# Sequence changes in a nanobody against the NAD binding domain of a 6-phosphogluconate dehydrogenase family protein

The target is the NAD binding domain of a 6-phosphogluconate dehydrogenase family protein from Mycobacteriales.

Target sequence: MCVLGLGLIGGSIMRATAAAGREVFGYNRSVEGAHGARTEGFDASTDLSATLNRAADIEALIVLAVPMPALPNMLAHIRESAPTVR

Starting nanobody, the first template: QVQLQESGGGLVAAGGSLRLSCAASGNISRFASMGWYRQAPGKERELVASISRSGSTNYADSVKGRFTISRDNAKNTVYLAMASLKPEDTAVYYCAAARFKILLIGGEYLEVYHYWGQGTQVTVSS

Backbone model:
Amino acid sequence: MCVLGLGLIGGSIMRATAAAGREVFGYNRSVEGAHGARTEGFDASTDLSATLNRAADIEALIVLAVPMPALPNMLAHIRESAPTVR
Amino acid sequence: QVQLQESGGGLVAAGGSLRLSCAASGNISRFASMGWYRQAPGKERELVASISRSGSTNYADSVKGRFTISRDNAKNTVYLAMASLKPEDTAVYYCAAARFKILLIGGEYLEVYHYWGQGTQVTVSS
Repeated sequence: MCVLGLGLIGGSIMRATAAAGREVFGYNRSVEGAHGARTEGFDASTDLSATLNRAADIEALIVLAVPMPALPNMLAHIRESAPTVR
Repeated sequence: QVQLQESGGGLVAAGGSLRLSCAASGNISRFASMGWYRQAPGKERELVASISRSGSTNYADSVKGRFTISRDNAKNTVYLAMASLKPEDTAVYYCAAARFKILLIGGEYLEVYHYWGQGTQVTVSS
């Protein structure tokens, strides 16, 4: 599982997934959020493109757990991470 | 850049069969899903069939039992076998590929289709 956004909801999803014995990694825009998850022993990054490529490569389910105001920008980044079909 | 090219469209009598092919310029095993969409005149584009990287398939209710989606990873090609064709199946058929499958917090899935072909016409005469 790949969790995008490691605030209250995303952090809870990451912890629950790990407690269930499933592989989980995450992304957070802020260094503080990613560092907080790493100090708990989780695999977290501030590099969205690398995180999305990893999720695609291993068929990870992507969970979109960013706050509602950040949702349009996150979706735009996800769409830009691959070439548009012409 | 990934390009998708459809082929196999044409004119066919009602009750007939066609097989559509979609050749990809890249490795299709890297997509979360591939699928076929269609757009009839005056209608919105709709999902016809999709196949996930793991081989799970999904079909529109209107084509279940008549259409079969399959893929050949070695040839980077996805197929749509269409049987028992009806005039209502007349449309432009588009191949599409999604890099990601996304779960929204509300529990809904979103497939982000990044790549689209130019379309192939299928016409079913009565």

Structures and binding outcomes alike are computed predictions, and none has been measured. Residues are numbered sequentially along each chain as shown, not by an antibody scheme.

## Step 1: S54G, F100W and I105T

Three binder mutations arrive together. S54, in CDR2, has no steady contact with the target. In CDR3, F100 packs against target residues L52, A56, I62 and I78, and I105 packs against I9 and A65.

With S54G, F100W and I105T in place, predicted binding rises by a large margin, and the triple mutant becomes the template. W100 now hydrogen-bonds to the backbone of target L52 and packs on L52, I78, S81, A82 and P83. T105 makes only slight contact with L64, and G54 still touches nothing. Binder R99 also gains a salt bridge with target D57. The larger, partly polar tryptophan plausibly helps, but the three mutations are not separated here.

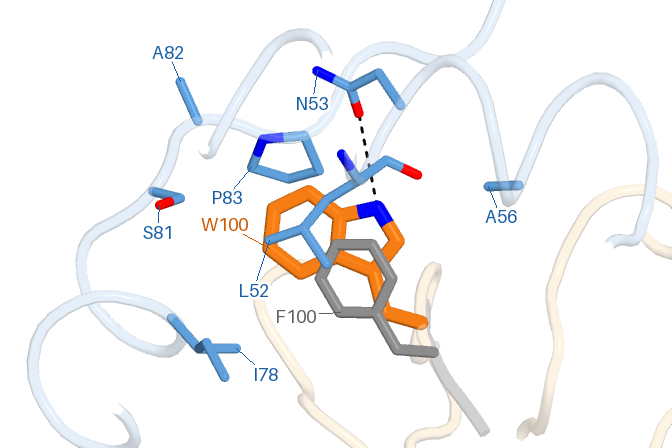
Close-up of F100W, with the old side chain in gray, the new one in orange and target residues L52, N53, A56, I78, S81, A82 and P83 in blue. These views use one predicted model apiece and draw its polar contacts as dashes; some don't hold up in repeat predictions, and the text doesn't count them.

## Step 2: K101P

K101, in CDR3, lies beside target I62 and makes only slight contact with it. The mutation replaces a long, charged side chain with a compact, rigid ring.

Our calculations indicate that K101P strongly disfavors complex formation with the target, so the template is unchanged. The variant has no reliable predicted placement, which leaves its contacts unknown. The slight contact made by K101 does not explain so large a loss.

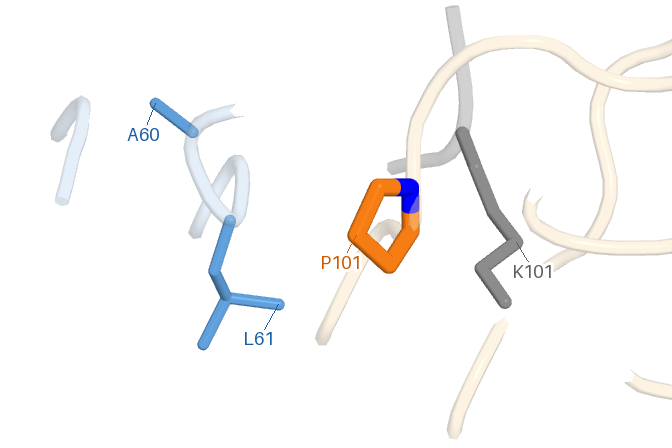
Close-up of K101P, with target residues A60 and L61.

## Step 3: H114N

In the template, the side chain of CDR3 residue H114 hydrogen-bonds to the backbone of target R79 and S81 and packs on R79 and P83. Asparagine is smaller but still polar.

The complex between the target and the H114N variant is predicted to bind more tightly than the template, and N114 is carried forward. N114 hydrogen-bonds to the backbone of target I78. Nearby, W100 gains packing on A55, A56 and I62 but loses A82, while R99 loses its salt bridge with D57. The broader nonpolar contact of W100 may outweigh the lost polar ones.

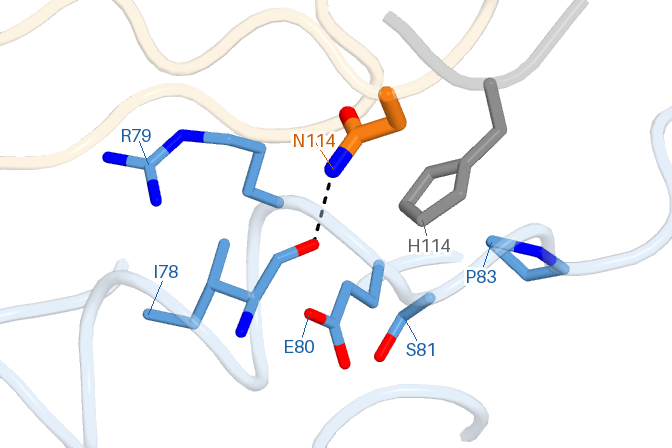
Close-up of H114N, with target residues I78, R79, E80, S81 and P83.

## Step 4: N27Q, R30A and I102F

Two of these mutations are in CDR1. N27 lightly touches target V85 and R86, whereas R30 forms a salt bridge with E59, hydrogen-bonds to the backbone of D57 and packs on E59 and V85. The third is in CDR3, where I102 packs on L64 and I78.

Against the target, the N27Q, R30A, I102F variant is predicted to perform far worse than the template, which stays in place. Q27 and A30 have no steady target contacts. F102 reaches more of the target, packing on L4, L52, I62, L64 and I78, but the whole binding pose shifts. Loss of the charge pairing with E59 is a likely contributor, though the mutations cannot be judged singly.

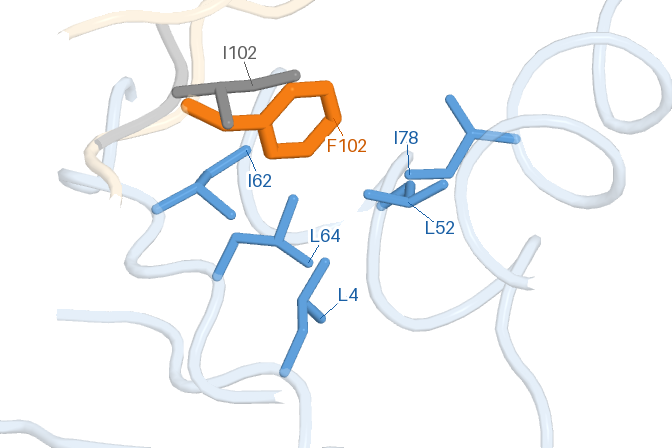
Close-up of I102F, with target residues L4, L52, I62, L64 and I78.

## Step 5: K101P on the N114 template

The mutation from step 2 is now made beside N114 instead of H114. In this template, K101 packs on target L61 and shares a backbone-to-backbone hydrogen bond with I62.

For binding to the target, K101P is predicted to be beneficial here, and P101 joins the template. It keeps both the packing on L61 and the backbone hydrogen bond with I62. R30 gains a hydrogen bond to the backbone of A56, and N114 now packs on R79 but loses its bond to I78. The lysine's charge seems dispensable in this setting. The contacts do not show why the same mutation fares so differently beside H114.

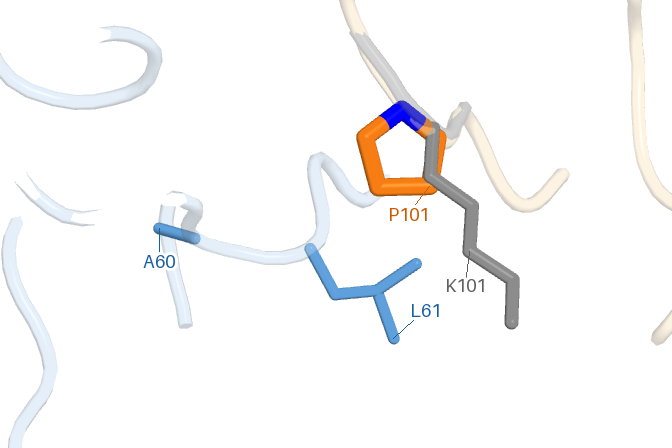
Close-up of K101P in the N114 template, with target residues A60 and L61.

## Step 6: Y115F

Y115, in CDR3, packs on target A82 and P83, and its side chain hydrogen-bonds to the backbone of P83. Phenylalanine keeps the ring but lacks the hydroxyl.

With Y115F in place, predicted binding falls, and the template keeps its tyrosine. F115 still packs on A82 and P83, but the hydrogen bond is gone. Its loss is the likely reason.

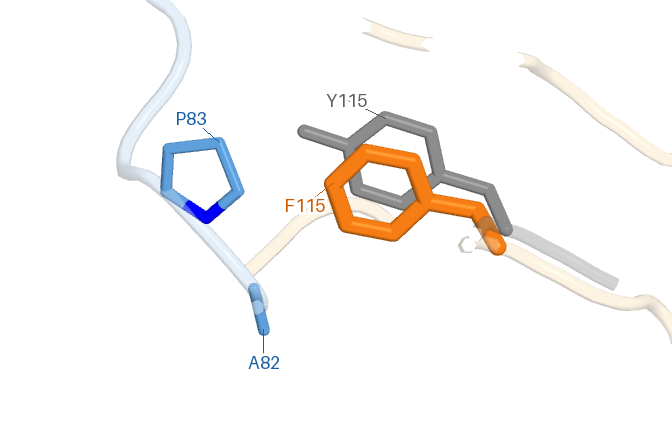
Close-up of Y115F, with target residues A82 and P83.

## Step 7: Y113Q

Y113, also in CDR3, only grazes target R79. Glutamine replaces its aromatic ring with a flexible polar chain.

Our calculations indicate that Y113Q strongly disfavors complex formation with the target, and the template stands. No dependable pose is predicted for the variant. Y113 touches the target too little for lost contact to explain the result; the ring may instead support the loop.

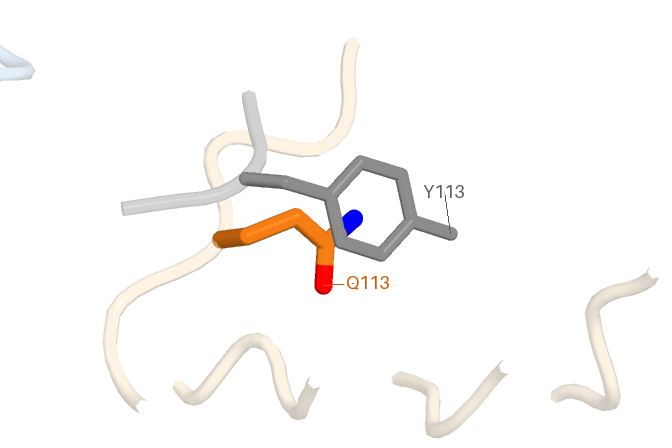
Close-up of Y113Q, where no target residue is close enough to be drawn.

## Step 8: R30S, I102L and N114G

R30 forms its salt bridge with target E59, hydrogen-bonds to the backbone of A56, D57 and R86, and packs on E59 and V85. I102 packs on I62, L64 and I78. N114 packs on R79 and hydrogen-bonds to the backbone of S81.

The complex between the target and the R30S, I102L, N114G variant is predicted to bind far less tightly than the template, which is retained. The variant's placement is too uncertain to describe new contacts. Serine cannot supply arginine's charge and glycine has no side chain to hydrogen-bond, so both may contribute, but no single mutation can be blamed.

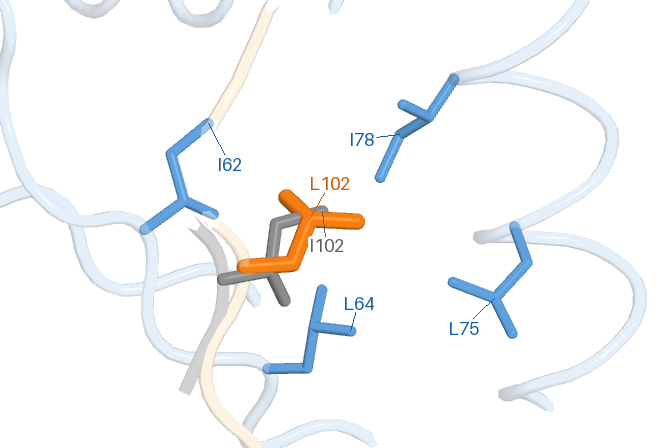
Close-up of I102L, with target residues I62, L64, L75 and I78.

## Step 9: R30Y

Here R30 changes alone, from the same set of contacts: the salt bridge with target E59, the hydrogen bonds to the backbone of A56, D57 and R86, and the packing on E59 and V85.

Against the target, the R30Y variant is predicted to perform far worse than the template, so R30 stays. Y30 packs on V85 and R86 and hydrogen-bonds to the backbone of R86, but it no longer engages A56, D57 or E59. A neutral tyrosine cannot replace the charge pairing with acidic E59, which probably accounts for much of the loss.

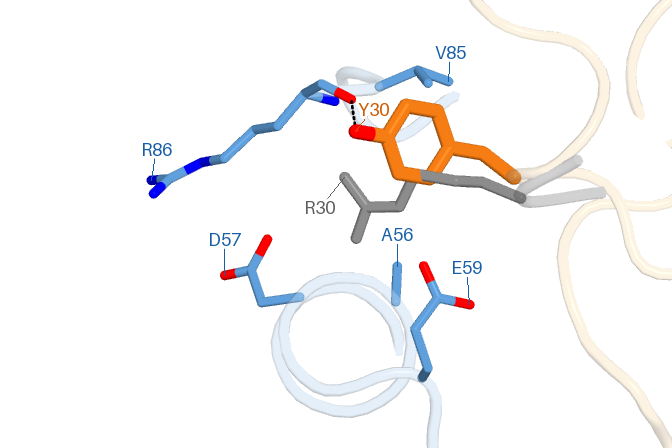
Close-up of R30Y, with target residues A56, D57, E59, V85 and R86.

## Step 10: I102S

I102 packs on target I62, L64 and I78, a wholly nonpolar group. Serine is smaller and polar.

For binding to the target, I102S is predicted to be strongly detrimental, and I102 remains in the template. The variant's pose is not reliable. Serine probably cannot replace the nonpolar packing that isoleucine provides.

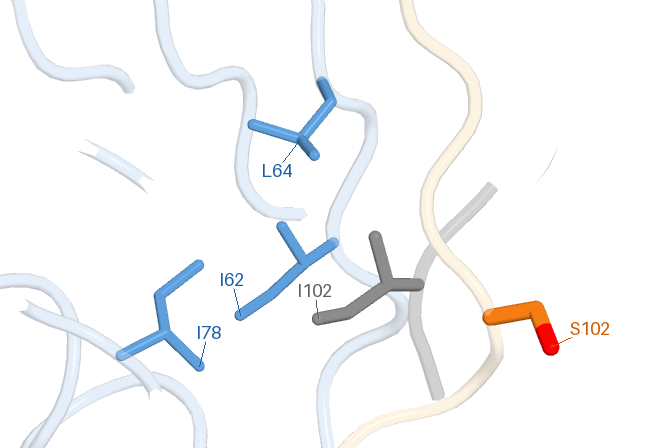
Close-up of I102S, laid onto the earlier design's pose, with target residues I62, L64 and I78.

## Step 11: W100F

W100 hydrogen-bonds to the backbone of target L52 and packs on L52, A55, A56, I62, I78, S81 and P83. This mutation restores the starting design's phenylalanine at that one position.

With W100F in place, predicted binding falls, and the template keeps tryptophan. F100 retains most of the packing but loses contact with A55 and the hydrogen bond to L52. Phenylalanine is smaller and has no polar group in its side chain, which fits the loss.

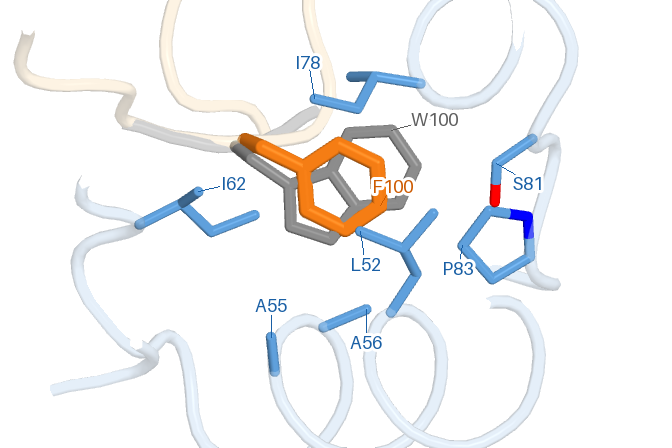
Close-up of W100F, with target residues L52, A55, A56, I62, I78, S81 and P83.

## Step 12: R99T, L103I and Y113W

All three positions are in CDR3. R99 hydrogen-bonds to the backbone of target A56 and packs on A56, P83 and V85. L103 packs on L61 and shares backbone-to-backbone hydrogen bonds with I62 and L64. Y113 only grazes R79.

Our calculations indicate that R99T, L103I and Y113W together favor complex formation with the target, and all three enter the template. T99 keeps only the packing on P83. I103 retains the backbone hydrogen bonds and packs on V63 as well as L61, while W113 touches R79 as lightly as before. The added nonpolar contact at position 103 may help, but the contributions are not separated.

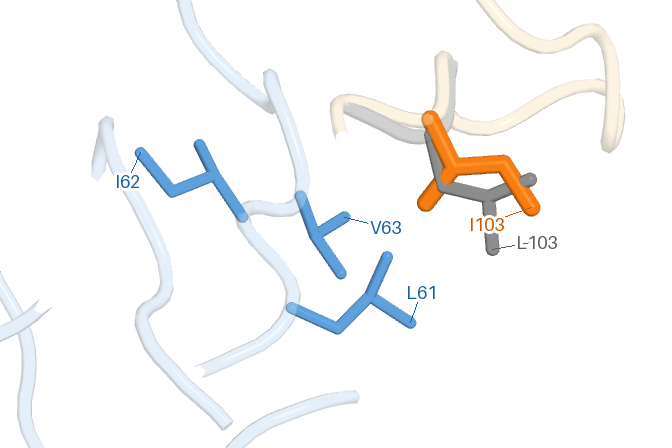
Close-up of L103I, with target residues L61, I62 and V63.

## Step 13: Y109E

Y109, in CDR3, makes slight contact with target L61. Glutamate replaces its aromatic ring with a negatively charged chain.

The complex between the target and the Y109E variant is predicted to bind far less tightly than the template, which is unchanged. E109 has no steady target contact, and R30 loses its hydrogen bond to the backbone of A56. A charge suits nonpolar L61 poorly, though such small contact changes do not fully explain the size of the drop.

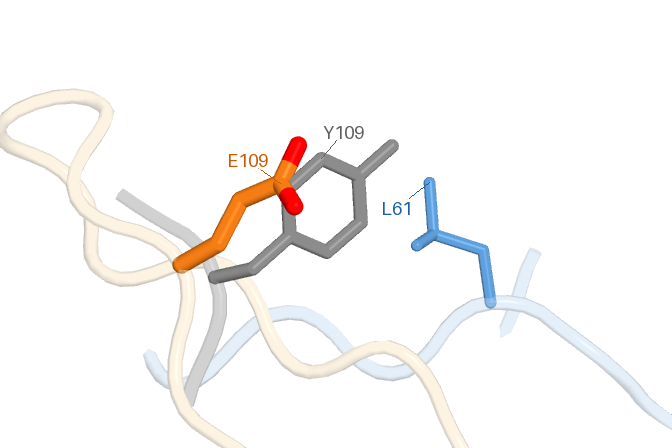
Close-up of Y109E, with target residue L61.

## Step 14: R30K, P101Y and V112K

R30 pairs with target E59, packs on it and hydrogen-bonds to the backbone of A56 and D57. P101 packs on L61 and shares a backbone hydrogen bond with I62. V112, in CDR3, packs on I78 and R79.

Against the target, the R30K, P101Y, V112K variant is predicted to perform far worse than the template, which is kept. No trustworthy pose emerges. K112 would bring a positive charge near positively charged R79, a plausible source of repulsion, but the grouped mutations leave the cause open.

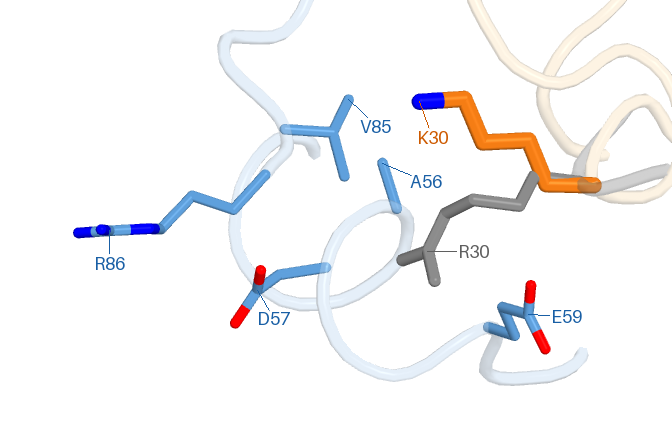
Close-up of R30K, laid onto the earlier design's pose, with target residues A56, D57, E59, V85 and R86.

## Step 15: I103T

I103 packs on target L61 and V63 and shares backbone-to-backbone hydrogen bonds with I62 and L64. Threonine is similar in size but more polar.

For binding to the target, I103T is predicted to be strongly detrimental, and I103 stays. The variant's placement is unreliable, so the fate of the backbone bonds is unknown. Threonine's polarity is probably a poor match for L61 and V63.

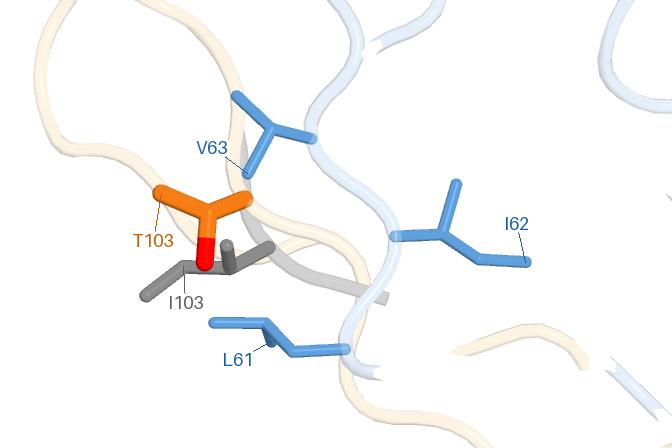
Close-up of I103T, with target residues L61, I62 and V63.

## Step 16: W100F, I103L and T105P

W100 makes the same contacts as in step 11, and I103 the same as in step 15. T105 packs on target I9 and A65.

With W100F, I103L and T105P in place, predicted binding falls sharply, and the template is unchanged. The pose cannot be read with confidence. Losing tryptophan's size and polar group may contribute, as W100F alone was also predicted to weaken an earlier template, but the share of each mutation is unresolved.

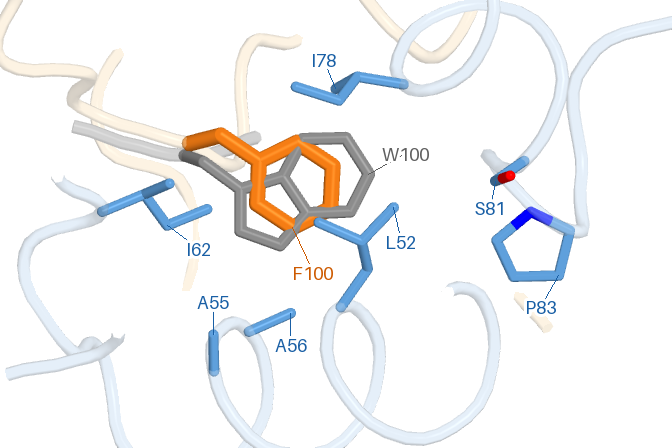
Close-up of W100F in the combined variant, with target residues L52, A55, A56, I62, I78, S81 and P83.

## The best design

The best design is the template formed in step 12. It is predicted to bind far better than the starting nanobody, from which it differs by S54G, R99T, F100W, K101P, L103I, I105T, Y113W and H114N.

Final nanobody: QVQLQESGGGLVAAGGSLRLSCAASGNISRFASMGWYRQAPGKERELVASISRGGSTNYADSVKGRFTISRDNAKNTVYLAMASLKPEDTAVYYCAAATWPIILTGGEYLEVWNYWGQGTQVTVSS

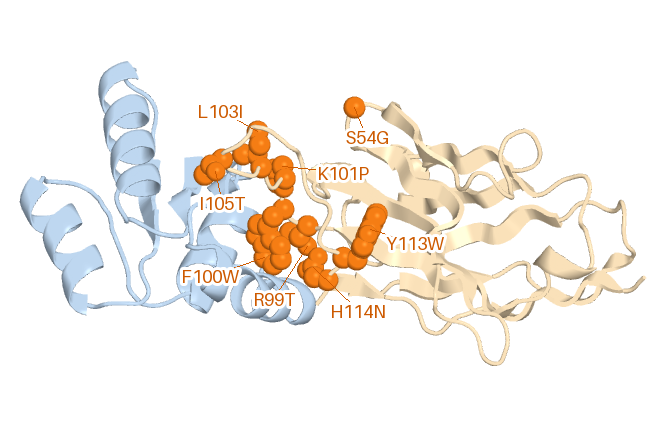
The whole final complex, with the target in pale blue, the binder in pale orange and the side chains that differ from the start as orange spheres.

## What this target wants from a binder

The predictions favor a CDR3 that lays nonpolar side chains over the target's I62, L64 and I78 while sharing backbone hydrogen bonds with I62 and L64. Position 102 favors isoleucine: serine alone is strongly disfavored, and leucine and phenylalanine appear only in losing groups. Position 103 accepts leucine or isoleucine but not threonine. At position 100, tryptophan is favored over phenylalanine, consistent with its larger surface and its hydrogen bond to L52.

Position 30 is best kept as arginine, facing target E59. Tyrosine alone is strongly disfavored, while alanine, serine and lysine appear only in losing groups. Tyrosine at 115 is favored for both its ring and its hydrogen bond to the backbone of P83. Asparagine at 114 improves on histidine; glycine there is untested alone.

Some positions matter beyond their visible contacts. Glutamate at 109 and glutamine at 113 are best avoided, whereas tryptophan at 113 is accepted within an improving group. Proline at 101 depends on context, being disfavored beside H114 and favored beside N114. The evidence is weaker for threonine at 99 and 105, which arrived in improving groups, and against lysine at 112 and proline at 105, which appeared only in losing ones.